The target is a Pseudomonadota HTH arsR-type domain-containing protein: MKSSHPPPPVELDIDAMRENADQAASLLKVLANGQRLRILCLLLGGERSVSDLHASMTLSQSALSQHLARLRQDGLVTTRREAQTIYYALTPGPALQVIEALHGIYCAPATGDDCSAIG

The starting binder is a nanobody (VHH): EVQLLESGGGEVQPGGSLRLSCAASGFTFSDKAMSWYRQAPGKQREWVSTILTDGRTLYAESVKGRFTISRDNAKNTLYLQMSSLRAEDTAVYYCATVITPSRGGKGLLKMYWGQGTLVTVKP

Backbone model:
């Protein structure tokens, strides 16, 4: 069983590094907001309706809606409808790993919906 | 019980095409965002693409314009159409989704993975 390989030779591909850095920076800009991080942390504990999210935050309805729209636009959350209720849930993707890391740093040991240290 | 089964991998020459499939069961498929990840030998598993419940698609920069994710909710199947394949696309490809426990809504969500399907792009 092979256990490891030496790392490949370092070859600078400036264009690839620039593209990856731009994509990472764009993600970090979405996450650089305490209220959006709190929303994402709440969703680590499961999908939630807009009413549930609003009850857990000290935001106006319009401010919450704006944050949710931004998260939806960038694909960090997805929605499903059940009867008249819209539920928000985290999507799989690169943001999830970052959110889990931040949760582990600031909220250990945590349940996912009690992470008051973020935001 | 959640099950994800990938298929469609194989060997292909550079510039070639392959279509991967992922058969899903044990959850309401149309309610979940679905993703493809890949892991090359000796590297960390990396995100490739996600399709949202409303049909929007997202791609890693390295695959934009070459890969197309799609889903068929009637067949509970996720697809990845890969074209213009390159040596660096050689990896085991995994189908994935995120599901939370239904009871109480407490606890951290769980990432579910398939067993993977190997794609080899010959040099």
């Amino acid at each position: 069983m092979k256990s490891s390989h030496p790392p490949p030779p370092v070859e600078l591909d400036i264009d690839a590094m620039r593209e990856n850095a731009d994509q990472a920076a764009s993600l970090l800009k979405v996450l650089a907001n305490g209220q959006r991080l709190r929303i994402l942390c709440l969703l680590l504990g499961g999908e939630r309706s807009v009413s549930d999210l609003h009850a857990s935050m000290t935001l106006s309805q319009s401010a919450l809606s704006q944050h949710l729209a931004r998260l939806r636009q960038d694909g960090l959350v997805t929605t499903r409808r059940e009867a008249q209720t819209i539920y928000y849930a985290l999507t799989p993707g690169p943001a999830l790993q970052v959110i889990e890391a931040l949760h582990g740093i600031y909220c250990a040991p945590a349940t996912g919906d009690d992470c008051s240290a973020i935001g | 019980e959640v099950q994800l089964l990938e298929s469609g991998g194989g060997e292909v020459q550079p510039g070639g095409s392959l279509r991967l499939s992922c058969a899903a069961s044990g959850f309401t498929f149309s309610d979940k965002a679905m993703s493809w990840y890949r892991q090359a030998p000796g590297k960390q598993r990396e995100w490739v693409s996600t399709i949202l419940t409303d049909g929007r698609t997202l791609y890693a920069e390295s695959v934009k314009g070459r890969f197309t994710i799609s889903r068929d909710n009637a067949k509970n199947t996720l697809y990845l159409q890969m074209s213009s394949l390159r040596a660096e696309d050689t990896a085991v490809y995994y189908c994935a989704t995120v599901i939370t426990p239904s009871r109480g809504g407490k606890g951290l969500l769980k990432m579910y993975w398939g067993q993977g399907t190997l794609v080899t792009v010959k040099p």

The site combines a target strand (T78 to R80), the stretch from L90 to L96, a helix end and loop around L44 to G46, and helical residues including Q23, R72 and Q73. Residues belong to the binder unless assigned to the target, and numbering is sequential along each chain rather than by antibody convention. All structures and binding effects are computed, and would need experiments to confirm them.

## Design 1: V98F

V98F, in CDR3, is predicted to be deleterious. Valine rests against target P92, and phenylalanine yields no reliable model of the complex, perhaps because its ring is too bulky. The starting sequence remains the working design.

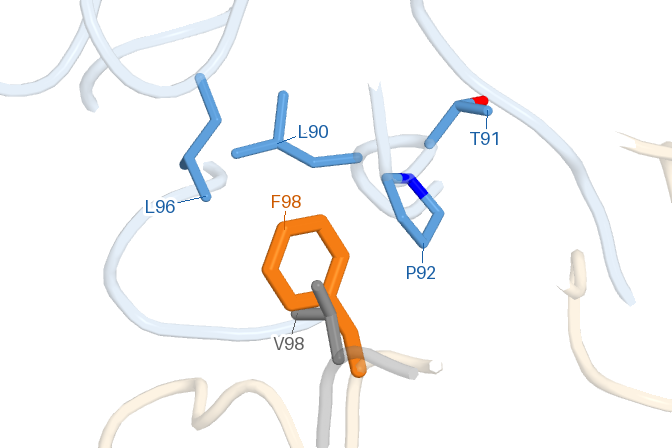
V98F beside target L90, T91, P92 and L96, with the old side chain gray, the new one orange and target residues blue. These views use one predicted model apiece and draw its polar contacts as dashes; only those that persist from model to model count as bonds in the text.

## Design 2: K106L

With K106L, predicted binding is weaker, and the edit is dropped. This CDR3 lysine only grazes target D113, and the leucine variant cannot be placed with confidence. Losing a charged, water-compatible side chain may matter, but so faint a contact explains little.

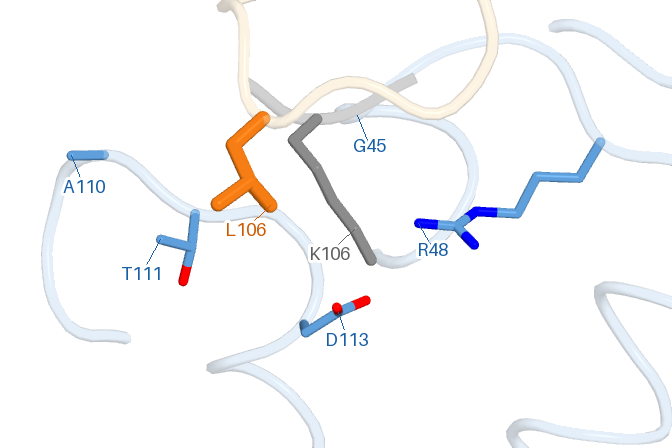
K106L with target G45, R48, A110, T111 and D113.

## Design 3: D31R+R56P

D31R+R56P gives much lower predicted affinity and is discarded. D31 in CDR1 lies against target R80, while R56 in CDR2 hydrogen-bonds to the backbone of target R72 and Q73. No dependable pose emerges for the variant. Arginine could repel target R80, and proline could distort CDR2, but the effects cannot be separated.

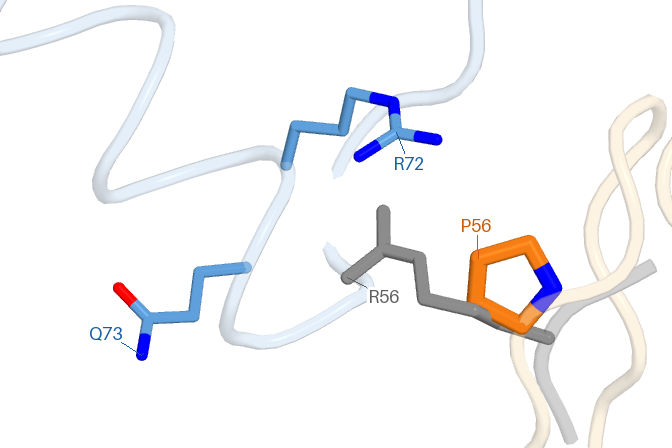
R56P with target R72 and Q73.

## Design 4: I99M

I99M is predicted to be strongly beneficial and enters the working design. Neither residue at this CDR3 position touches the target consistently. Elsewhere, L108 gains packing against target L44, while S35 loses its hydrogen bond to the backbone of target P92 and T100 loosens against target G46. The loop may settle differently, although the contacts do not account for so large a gain.

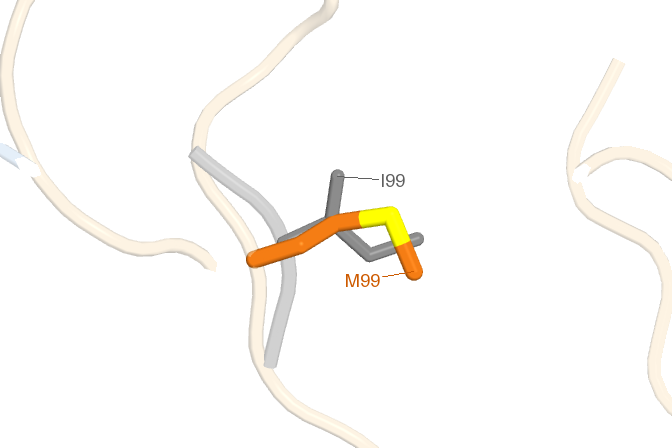
I99M, with no target residue near enough to draw.

## Design 5: S35Y+M111I

Predicted binding is far weaker with S35Y+M111I, so neither edit is kept. S35 in CDR1 and M111 in CDR3 both press against target P92, and their replacements leave the binding mode uncertain. A large ring or a branched side chain could crowd this proline.

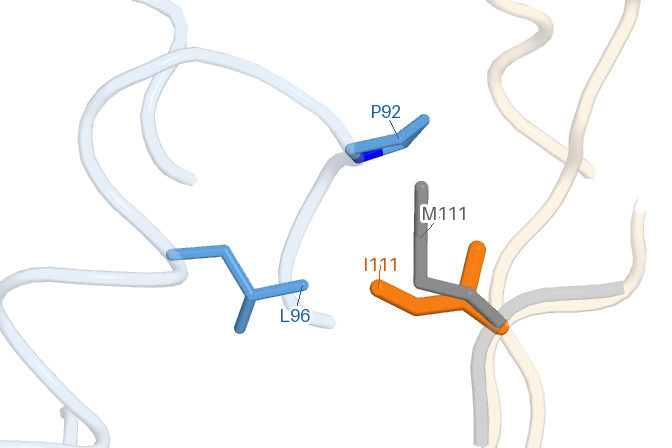
M111I laid onto the earlier design's pose, with target P92 and L96.

## Design 6: T100S+L109I

The CDR3 pair T100S+L109I raises predicted affinity, and both edits are carried forward. Where T100 only brushes target G45 and G46, the smaller serine sits against G46 and hydrogen-bonds to the backbone of target E47. I109 keeps leucine's backbone hydrogen bond with target L44 and its packing on L44 and L90, and also reaches target L96. P101 gains contact with target G45. A closer fit at either edited position could explain the improvement.

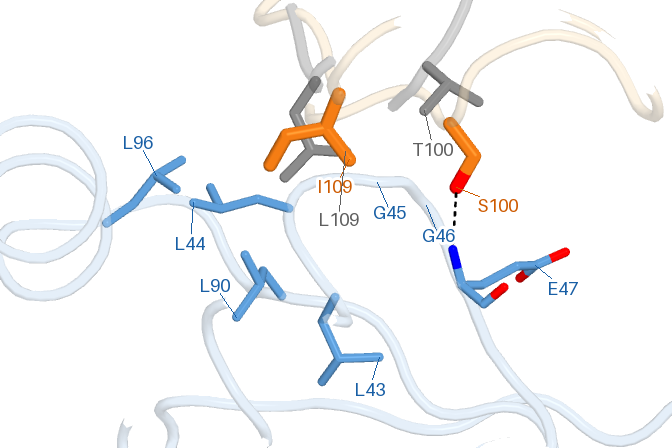
T100S+L109I with target L43 to E47, L90 and L96.

## Design 7: V98F+S100H

V98F+S100H is predicted to be strongly deleterious and is rejected. It replaces both the valine on target P92 and the serine beside target G46 and E47 with rings. Crowding is plausible, but the modelled complex is too uncertain to show it.

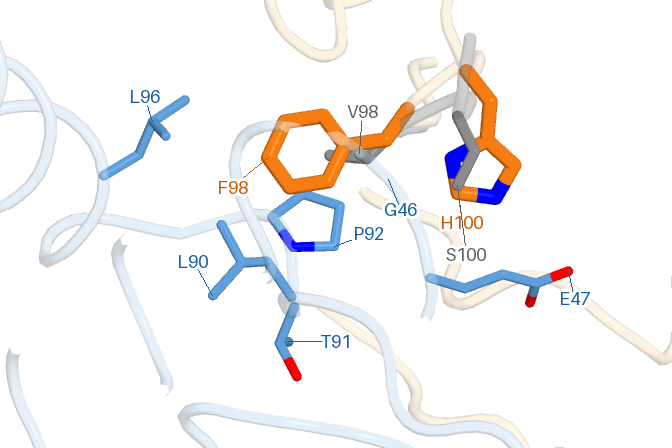
V98F+S100H with target G46, E47, L90 to P92 and L96.

## Design 8: K32Y+L108P

K32Y+L108P is predicted to be neutral, leaving the working design unchanged. Position 32 in CDR1 makes no lasting contact with either side chain. In CDR3, L108 leans on target L44 and H103, whereas proline only skims target L44 and G45. S100 and P101 lose their contacts, but backbone hydrogen bonds form from G105 to target E47 and from G107 to target G45 and G46. These gains and losses may cancel.

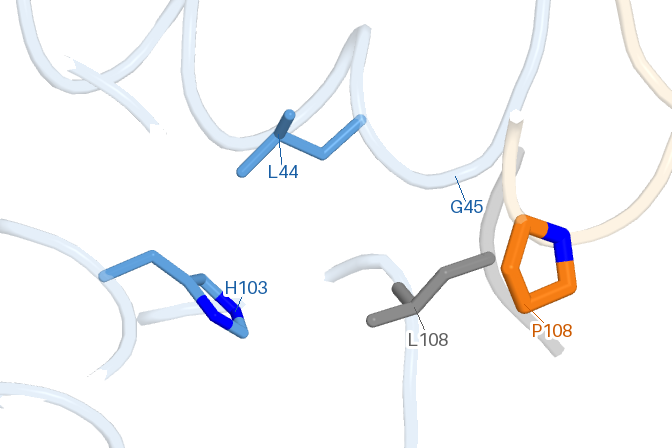
L108P with target L44, G45 and H103.

## Design 9: K106R

Predicted affinity is essentially unchanged by K106R, which is not retained. Neither side chain engages the target steadily, and both are positively charged, which may be why arginine is tolerated better than leucine.

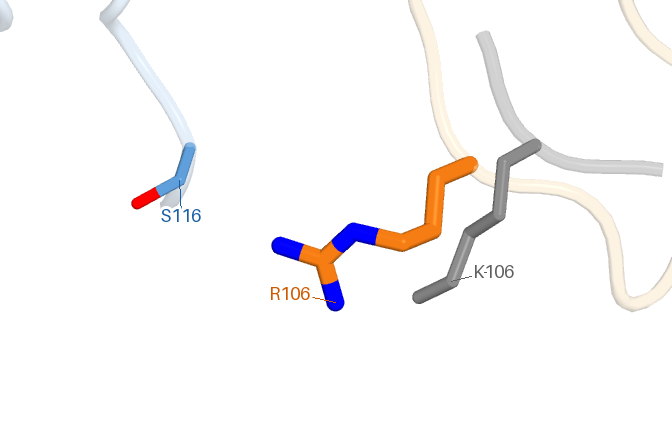
K106R with target S116.

## Design 10: V98F

V98F, now alone on the current working design, makes predicted binding much weaker and is again dropped. Valine contacts target P92, while phenylalanine spreads across target L90, T91, P92 and L96. T50 gains contact with target T91, but A33, S100 and I109 lose their packing on target T91, G46 and L96, respectively. The ring appears to win its contacts at its neighbours' expense.

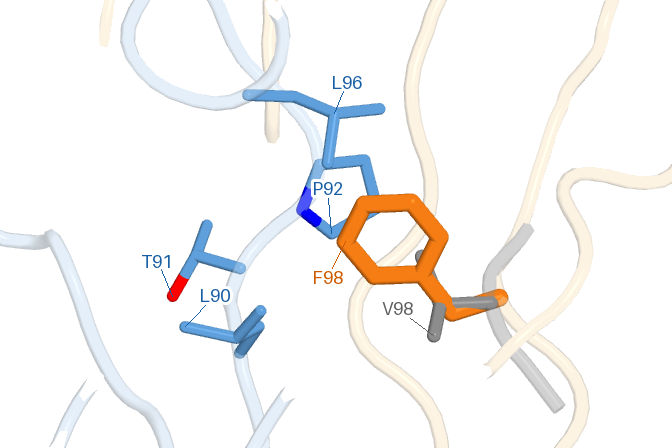
V98F with target L90, T91, P92 and L96.

## Design 11: R56Q+L108P

R56Q+L108P is predicted to be beneficial, and both edits join the working design. Glutamine gives up arginine's hydrogen bonds to the backbone of target R72 and Q73, retaining only a light touch there. P108 again forfeits packing on target L44 and H103, and S100 and P101 lose their contacts. Meanwhile L52 meets target G75, E61 packs against target Q23, and K32 approaches the like-charged target R80.

The neutral result of L108P with K32Y hints that R56Q contributes, but no design isolates it, and the contacts offer no clear explanation.

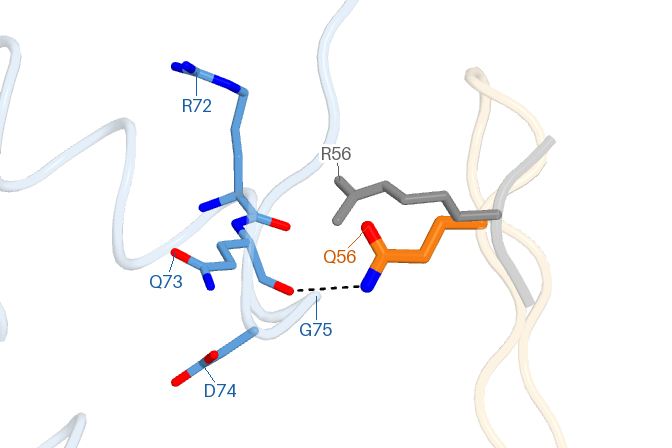
R56Q with target R72, Q73, D74 and G75.

## Design 12: A33Y

A33Y sharply lowers predicted affinity and is discarded. The methyl group of this CDR1 alanine fits against target T78 and T91. Tyrosine gives no trustworthy pose, probably because the space cannot hold its ring.

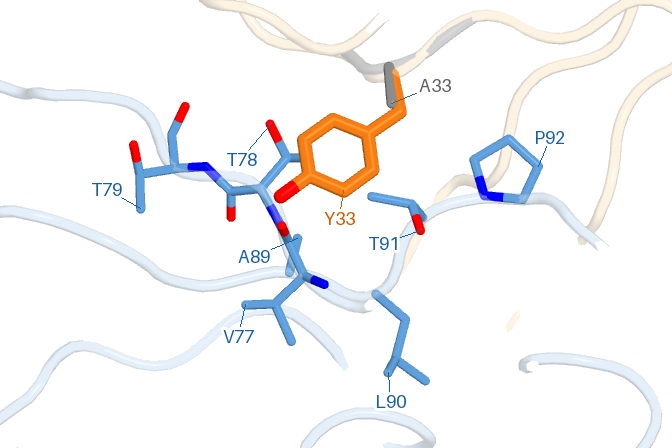
A33Y laid onto the earlier design's pose, with target V77 to T79 and A89 to P92.

## Design 13: G105V+I109E

With G105V+I109E, predicted binding is far weaker, and the working design stands. Valine loses the backbone hydrogen bond that G105 makes with target E47. E109 keeps its backbone bond and packing with target L44, but exchanges target L90 and L96 for G46. Elsewhere, S35 regains its bond to target P92 and K32 leaves target R80, while T53 and E61 lose packing on target T78 and Q23. Restricting a flexible glycine and placing a charge beside leucines are both plausible costs.

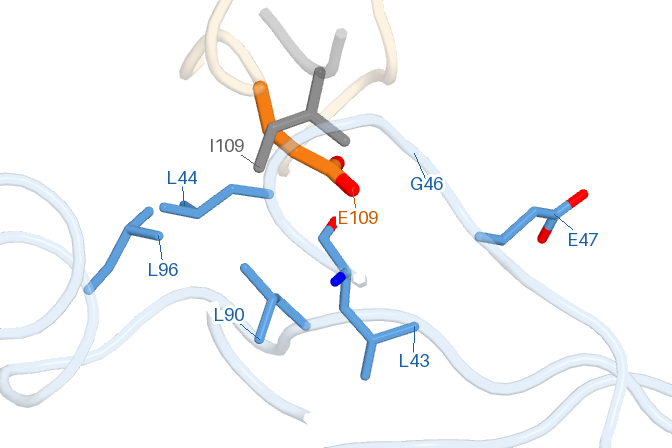
I109E with target L43, L44, G46, E47, L90 and L96.

## Design 14: Y59N

Y59N, in CDR2, is predicted to be neutral and is not adopted. Both residues hydrogen-bond to target Q23 through their own backbone, which probably explains why the side chain matters little.

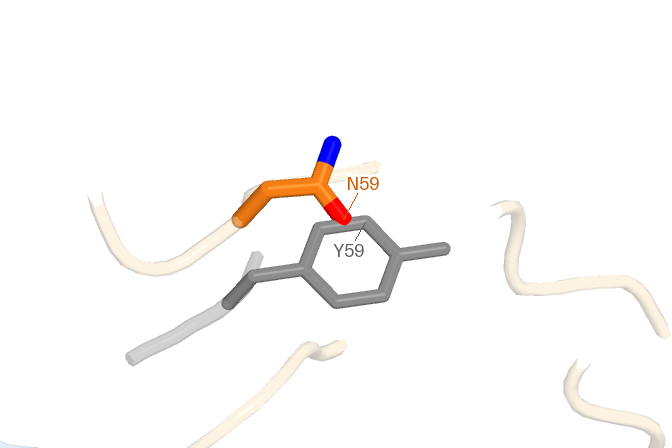
Y59N, with no target residue near enough to draw.

## Design 15: A33H+T53N

Predicted affinity is much lower for A33H+T53N, and the pair is rejected. A33 contacts target T78 and T91. T53 in CDR2 packs against target T78, hydrogen-bonds to it through both backbone and side chain, and bonds to the backbone of target T79. The variant has no reliable placement. Histidine may be too large, as tyrosine seems to be, although asparagine could also disturb this network.

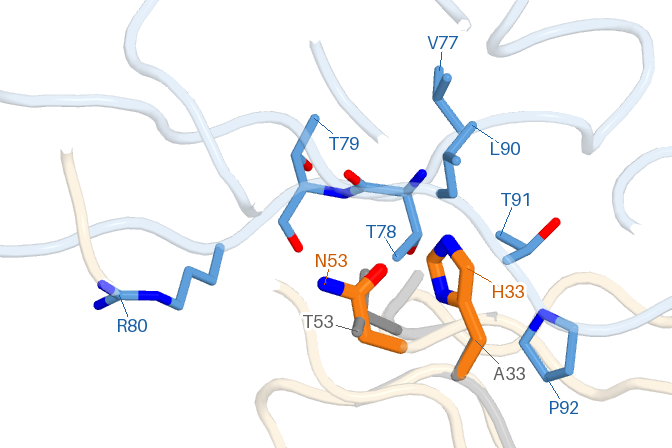
A33H+T53N laid onto the earlier design's pose, with target V77 to R80 and L90 to P92.

## Design 16: T50S+Y59N

T50S+Y59N leaves predicted binding about the same and is not carried forward. In CDR2, serine preserves threonine's hydroxyl group and the hydrogen bond to the backbone of target P92, while N59 keeps the backbone bond to target Q23. Conserving both bonds probably accounts for the tolerance.

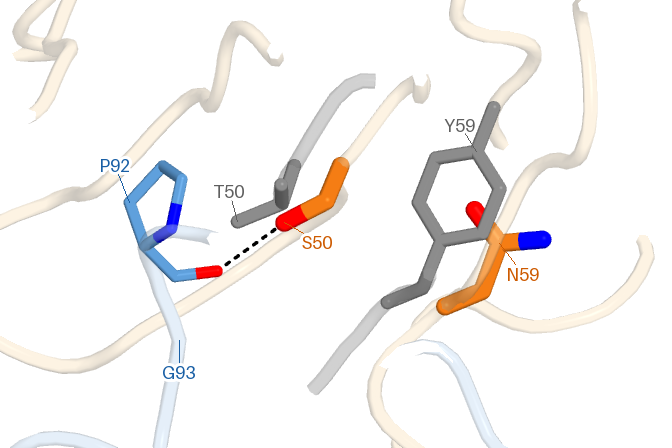
T50S+Y59N with target P92 and G93.

## The resulting interface

The best design overall is design 11, which carries R56Q+I99M+T100S+L108P+L109I and has much higher predicted affinity than the start: EVQLLESGGGEVQPGGSLRLSCAASGFTFSDKAMSWYRQAPGKQREWVSTILTDGQTLYAESVKGRFTISRDNAKNTLYLQMSSLRAEDTAVYYCATVMSPSRGGKGPIKMYWGQGTLVTVKP

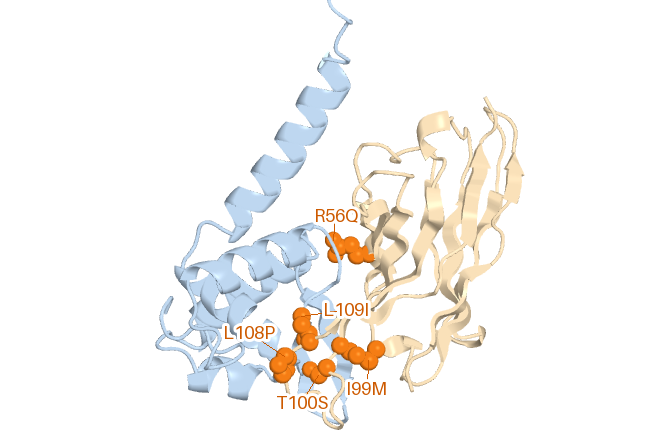
The final complex, with the target pale blue, the binder pale orange and side chains that differ from the start as orange spheres.

The predictions favor a close fit around target T91 to P94, supplied by small residues at 33 and 35, valine at 98, methionine at 111, and framework Y37 and W47. In CDR2, threonine or serine serves at 50, L52 and L58 provide nonpolar packing, and T53 hydrogen-bonds to the target strand. Position 59 acts through its backbone and accepts tyrosine or asparagine.

In CDR3, the models favor an aliphatic residue at 109 against target L44, L90 and L96, with glycines at 105 and 107 bonding to the backbone of target G45 to E47. Methionine is preferred at 99 despite making no steady contact, whereas S100 with I109, and Q56 with P108, are supported only as pairs.

The predictions argue against phenylalanine at 98, tyrosine at 33 and leucine at 106. Paired edits also cast doubt, less directly, on bulk at 35, 100 and 105, arginine at 31, proline at 56 and negative charge at 109. Overall, they favor compact side chains at the centre of the site, flanked by hydrogen bonds to the target's backbone.